# Mutating a minibinder against an archaeal ArsR regulator

Our target was an ArsR family transcriptional regulator from Archaea.

Target sequence: MVPYDRCFRTLANPLRIRIIELLKKRPMAVGELSKQLNAERSKVSHALKKLKECNFVESERRGKYNIYSLTKSVLNDVKVKGNIFDVIKTHVEKYCKNKRRCRV

Starting binder: SRKEKLKAFREAVKELRRFMNSKEFQGVETSKSPDEILERAINLAQKAFDAFAELNANEDEPEDEEEKELLAKFLSAMFEIMEKREKVKANQ

Structure prediction before any mutation:
């Protein structure tokens, strides 16, 4: 029995980790993320969808672009490099308190 | 290859669990150097996390039961470390 499996799997992915690290600097659109990551736009868009489903990121429409940022409840207070445990702990406390939502 | 990534994850989880089963880690709450012990466990857990992230890079590949069991062992280890860190912090 593995609590928090879904959210952990969502975060434990190289592209999604790099997205999180970039978004800690400032909010960005898919195009800017794709450029800085040297990654296909479709792959970045898919990764952002997965991060959004687990509430690691949120988006806001500005003109014709969606701007992505980290959710304030999960990642604003956590150092991803070297402190991934605090990221998971914070997410669990705020979004996975009722284990039903974090069960796969 | 996936086999190499799984081997790296397996070995990282083994190394982490070996340290956590040691008297040094099990006694961390009463140690004279609890932060150092916790940092060693966190570093081993980070190594296992990085190995799993590489294994999980290609989401199209199916997981077998060994991979699921290793992840369960790793997640249990992570929560034990977090719990002990909170207890050590509360004692300080």
């Amino acid at each position: 029995m593995v609590p928090y499996d879904r959210c952990f799997r969502t975060l434990a992915n190289p592209l999604r980790i790099r997205i999180i690290e970039l978004l800690k600097k400032r909010p960005m659109a898919v195009g800017e993320l794709s450029k800085q990551l040297n990654a296909e736009r479709s792959k970045v868009s898919h990764a952002l969808k997965k991060l959004k489903e687990c509430n690691f990121v949120e988006s806001e429409r500005r003109g014709k672009y969606n701007i992505y940022s980290l959710t304030k409840s999960v990642l604003n207070d956590v150092k991803v490099k070297g402190n991934i445990f605090d990221v998971i702990k914070t997410h669990v406390e705020k979004y996975c308190k009722n284990k039903r939502r974090c069960r796969v | 290859s996936r086999k190499e990534k799984l081997k790296a994850f397996r070995e990282a989880v083994k190394e982490l669990r070996r340290f956590m089963n040691s008297k040094e880690f099990q006694g961390v709450e009463t140690s004279k150097s609890p932060d150092e012990i916790l940092e060693r466990a966190i570093n081993l857990a980070q190594k296992a996390f990085d190995a799993f992230a590489e294994l999980n890079a290609n989401e199209d590949e199916p997981e077998d039961e060994e991979e699921k069991e290793l992840l369960a062992k790793f997640l249990s280890a992570m929560f034990e470390i977090m719990e002990k860190r909170e207890k050590v912090k509360a004692n300080q």

All structures and binding effects here came from computation, not measurement.

## 1. F49Y and E86L

Our first predicted verdict, for F49Y with E86L: binding worsened sharply. Binder F49 had rested against target F8, A12, I17 and I84, while binder E86 only grazed target K89. The variant had no reliable pose. Perhaps that nonpolar patch disfavored tyrosine's hydroxyl, though E86L may have contributed.

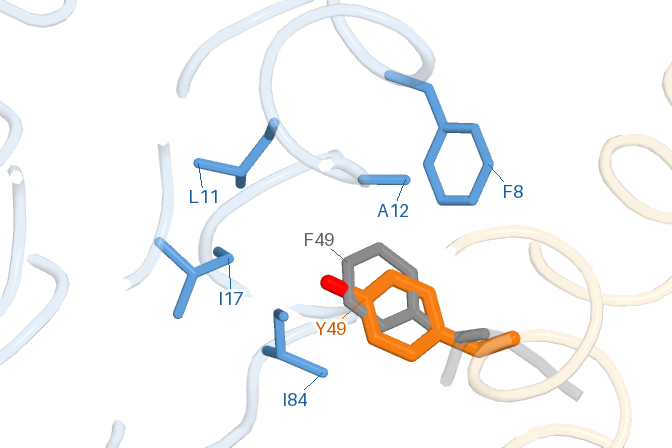
F49Y near target F8, A12, I17 and I84, with the old side chain gray, the new one orange and target residues blue. Here and below, any dashes link polar atoms that lie close in one sampled model; the text goes by what most predictions agree on, which may be fewer bonds.

## 2. E59D and K68Q

With E59D and K68Q in place, predicted binding was about level with the parent sequence. The shorter aspartate preserved the binder loop's salt bridges to target R16 and K50, and binder Q68 merely brushed target R9. Neither mutation was kept.

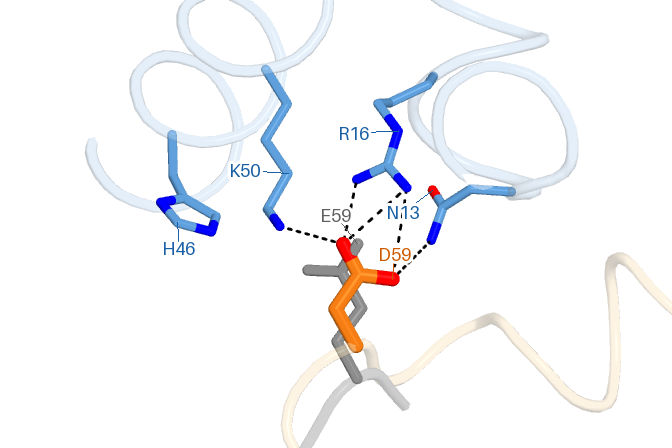
E59D beside target R16 and K50.

## 3. F49I, E54I and E63Q

The F49I, E54I, E63Q variant was predicted to bind far worse, and could not be placed confidently. It gave up the binder's aromatic ring at 49 and the charge at 63 that had paired with target R9; either loss could have mattered. Binder E54 had scarcely reached target P14.

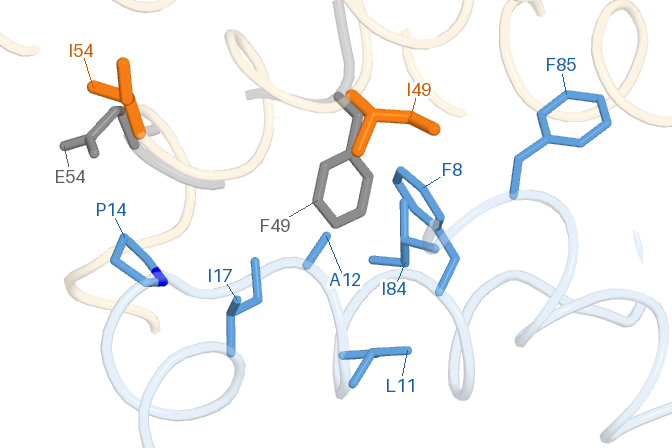
F49I and E54I with target F8, A12, P14 and I17.

## 4. E63R and L71A

For E63R with L71A, the computed verdict was much weaker binding. No dependable pose emerged, but arginine would plausibly repel target R9, the former glutamate's partner, and alanine would lack leucine's reach toward target F8 and R9.

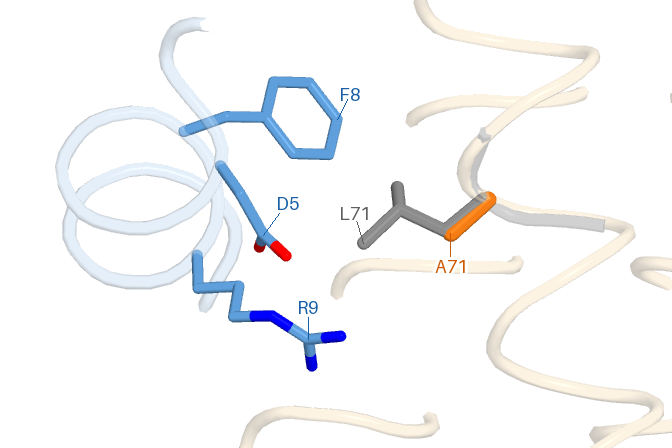
L71A overlaid on the parent's pose, near target D5, F8 and R9.

## 5. F74I, R85Y and E86H

With F74I, R85Y and E86H, modelled binding fell far below that of the parent sequence. In the binder's third helix, F74 had touched target F8, and R85 had formed a salt bridge with target D86. Without a trustworthy pose, the cause stayed open.

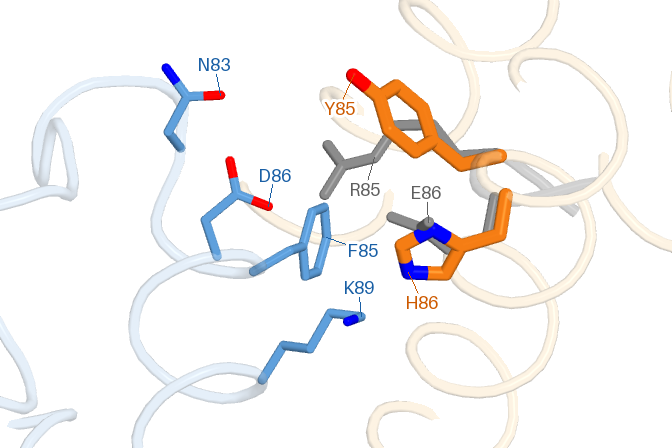
R85Y and E86H overlaid on the parent's pose, near target F85, D86 and K89.

## 6. N56E and A72L

The N56E, A72L variant was expected to bind far worse, and its placement was uncertain. Binder N56 had hydrogen-bonded to the backbone of target R9 and A12, while binder A72 lay against target V2. Glutamate cannot donate hydrogen bonds as asparagine does, which offered one possible explanation.

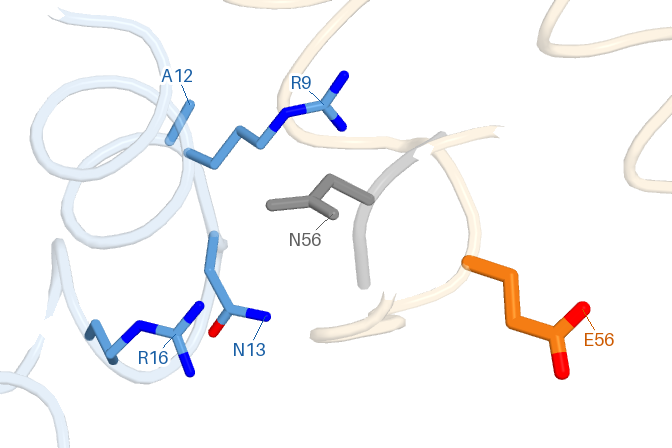
N56E overlaid on the parent's pose, near target R9, A12 and N13.

## 7. I42L and E59R

The prediction for I42L with E59R: binding worsened greatly. Binder I42 had leaned on target F85, and binder E59 had paired with target R16 and K50. Arginine might have repelled those positive neighbors, but there was no convincing pose to check. The starting design remained the parent sequence.

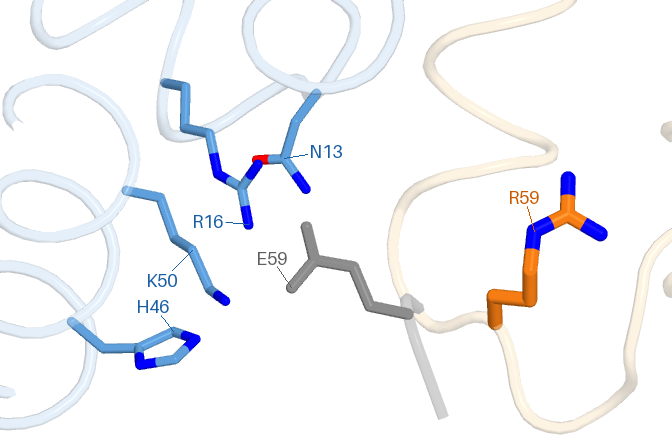
E59R beside target R16 and K50.

## 8. S76E, M82F and E86D

With S76E, M82F and E86D in place, the binder was predicted to engage the target better than the parent sequence did. Where methionine had met target F85, binder F82 also reached I88 and K89. Binder D86 turned a glancing contact with target K89 into a salt bridge, while position 76 stayed off the interface. Broader packing and charge pairing may both have helped. All three mutations were carried forward.

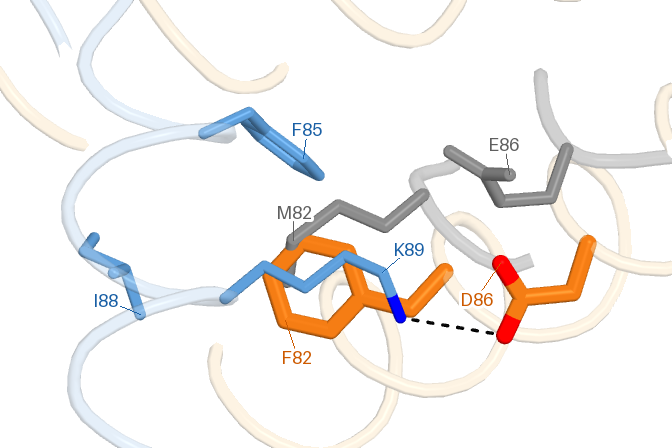
M82F and E86D with target F85, I88 and K89.

## 9. I42E and D50Y

The I42E, D50Y variant bound better in the predictions. Binder E42 still lay against target F85. Binder D50 had lacked a steady partner, but tyrosine settled onto target I17 and I84, plausibly extending the hydrophobic interface. Elsewhere, binder A57 gained a backbone hydrogen bond to target N13, and binder R85 lost its bridge to target D86. Both mutations joined the parent sequence.

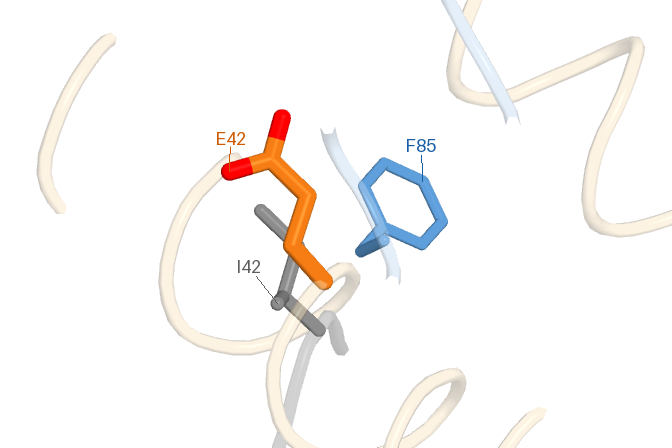
I42E beside target F85.

## 10. Y50N and M78P

The computed verdict on Y50N with M78P: binding worsened. Asparagine lost the ring's contacts with target I17 and I84, and proline kept target F85 but let go of F8 and I88. Proline may also have strained the binder's third helix, since it lacks a backbone hydrogen-bond donor.

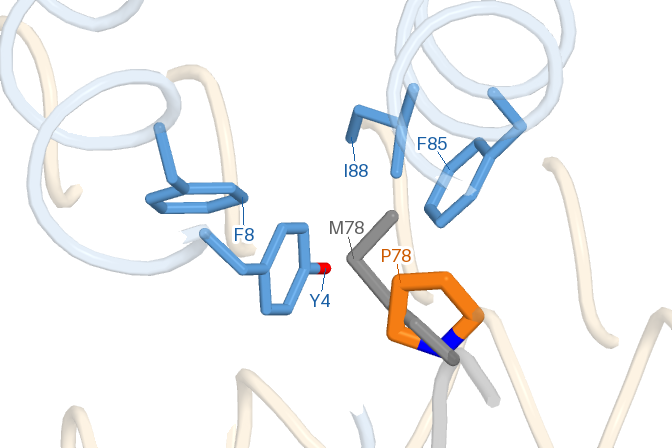
M78P among target Y4, F8, F85 and I88.

## 11. E59G and F82M

With E59G and F82M, predicted engagement was far poorer than for the parent sequence. Glycine gave up the salt bridges to target R16 and K50, and methionine retained target F85 and K89 but lost V92. A looser binder loop, reduced packing or both might have been responsible.

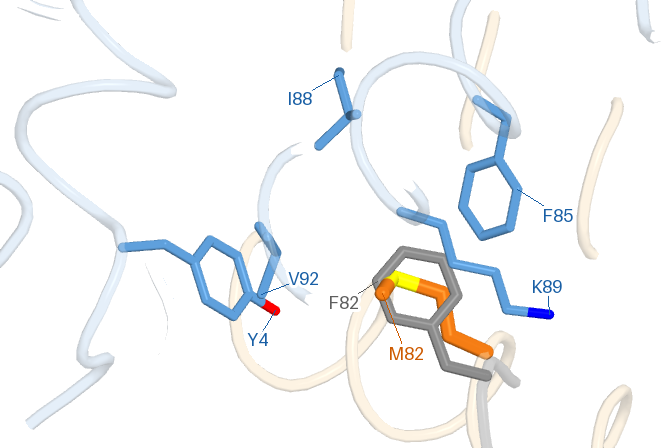
F82M near target F85, K89 and V92.

## 12. A72G and F82Y

The A72G, F82Y variant was predicted to bind worse. Binder position 72 only skimmed target V104 either way, though glycine can destabilize a helix. Tyrosine hydrogen-bonded to the backbone of target K89 but lost target V92, and binder D86 lost its bridge to that lysine. The new bond apparently did not compensate.

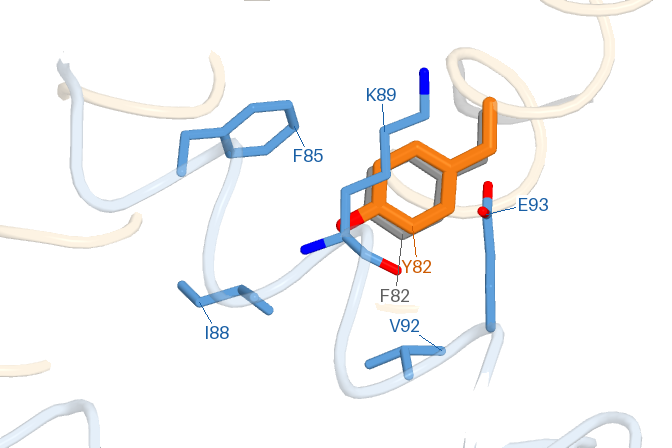
F82Y near target F85, K89 and V92.

## 13. E24A, F82H and K87R

For E24A, F82H and K87R together, modelled binding worsened. Binder positions 24 and 87 had no lasting target contact before or after. Histidine traded packing against target F85, K89 and V92 for a hydrogen bond to E93, and binder D86 again lost its salt bridge. This suggested, without isolating it, a preference for a nonpolar ring at 82.

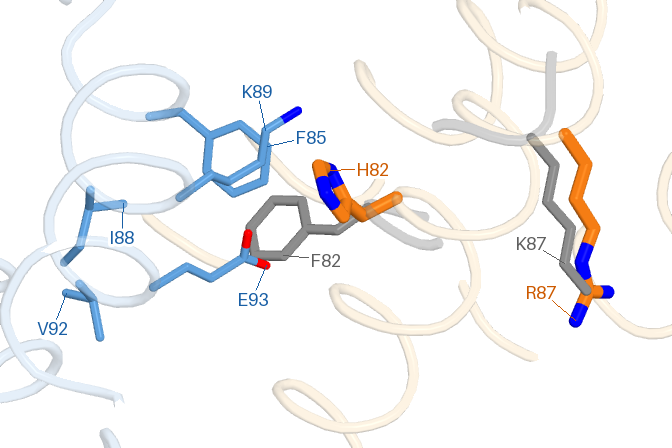
F82H and K87R with target F85, K89, V92 and E93.

## 14. A45W and E59Q

With A45W and E59Q in place, computed binding was better than for the parent sequence. Alanine had touched target F85; the much larger tryptophan reached I88 too, and binder Q46 picked up target N83. Glutamine lost the bridges to target R16 and K50, so those were dispensable here, perhaps outweighed by the added packing. Both mutations were kept.

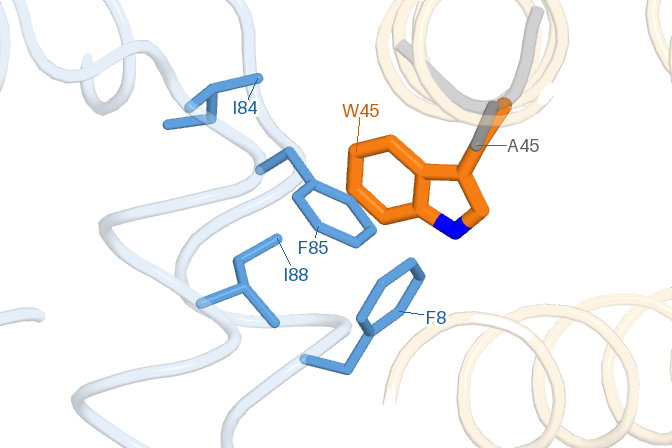
A45W among target F8, I84, F85 and I88.

## 15. A57L and A72I

The A57L, A72I variant was expected to bind far worse. Binder position 57 still rested on target P14, and 72 had no steady partner either way, although binder L71 lost target R9. These contacts did little to explain so large a drop; crowding by the bulkier side chains was one possibility.

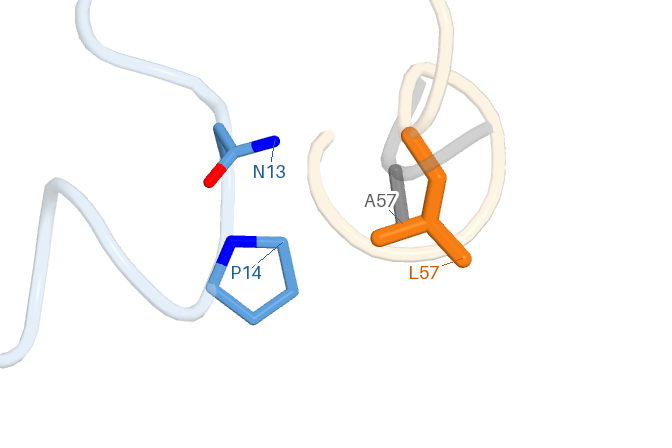
A57L beside target N13 and P14.

## 16. F79P and F82M

The predicted verdict on F79P with F82M: binding worsened sharply. Binder F79 had covered target V92, C102 and V104, whereas proline only grazed target Y4. Methionine contacted target K89 and E93 but lost F85, I88 and V92, and binder D86's salt bridge disappeared. Losing both rings, possibly with a distorted helix, could account for the decline.

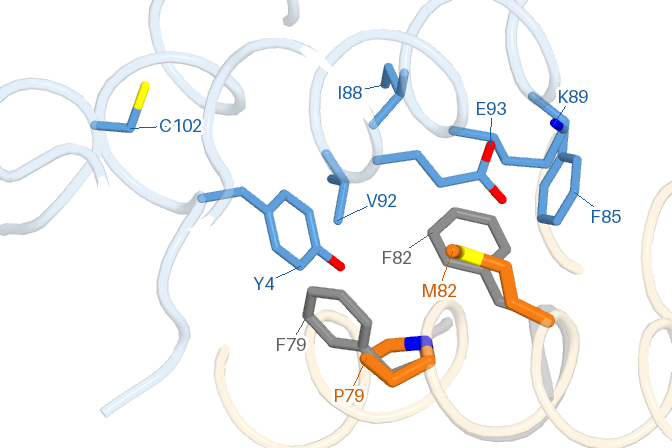
F79P and F82M with target Y4, F85, I88, K89, V92 and C102.

## What the predictions favored

The best design was variant 14, predicted to bind far better than the start. It carried I42E, A45W, D50Y, E59Q, S76E, M82F and E86D, and its interface was modelled with confidence.

Final binder: SRKEKLKAFREAVKELRRFMNSKEFQGVETSKSPDEILERAENLWQKAFYAFAELNANQDEPEDEEEKELLAKFLEAMFEIFEKRDKVKANQ

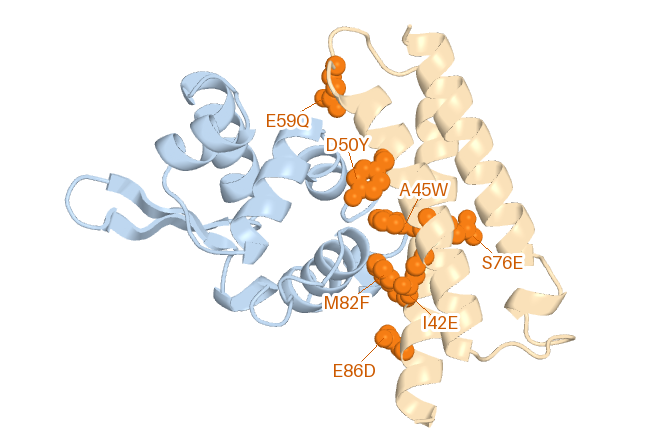
The final complex, with the target pale blue, the binder pale orange and side chains that differ from the start as orange spheres.

So what did this target want? Chiefly, the predictions favored aromatic side chains over its hydrophobic surface. On the binder's second helix, W45, F49, Y50 and F52 together covered target F8, A12, I17, I84, F85 and I88. On the third, binder L71, F74 and L75 gathered around target F8, binder F79 reached target V92, C102 and V104, and binder F82 spanned target F85, I88, K89 and V92.

Around that core, the favored binder kept asparagine at 56 for backbone hydrogen bonds, a small alanine at 57 against target P14, and acids at 63 and 86 facing target R9 and K89. An acid at 59 was optional.

Because mutations always came in groups, the cautions remained inferences. The predictions disfavored variants that replaced binder F49, swapped F82 for methionine or a more polar ring, set arginine opposite the target's positive charges, or put proline into the binder's third helix.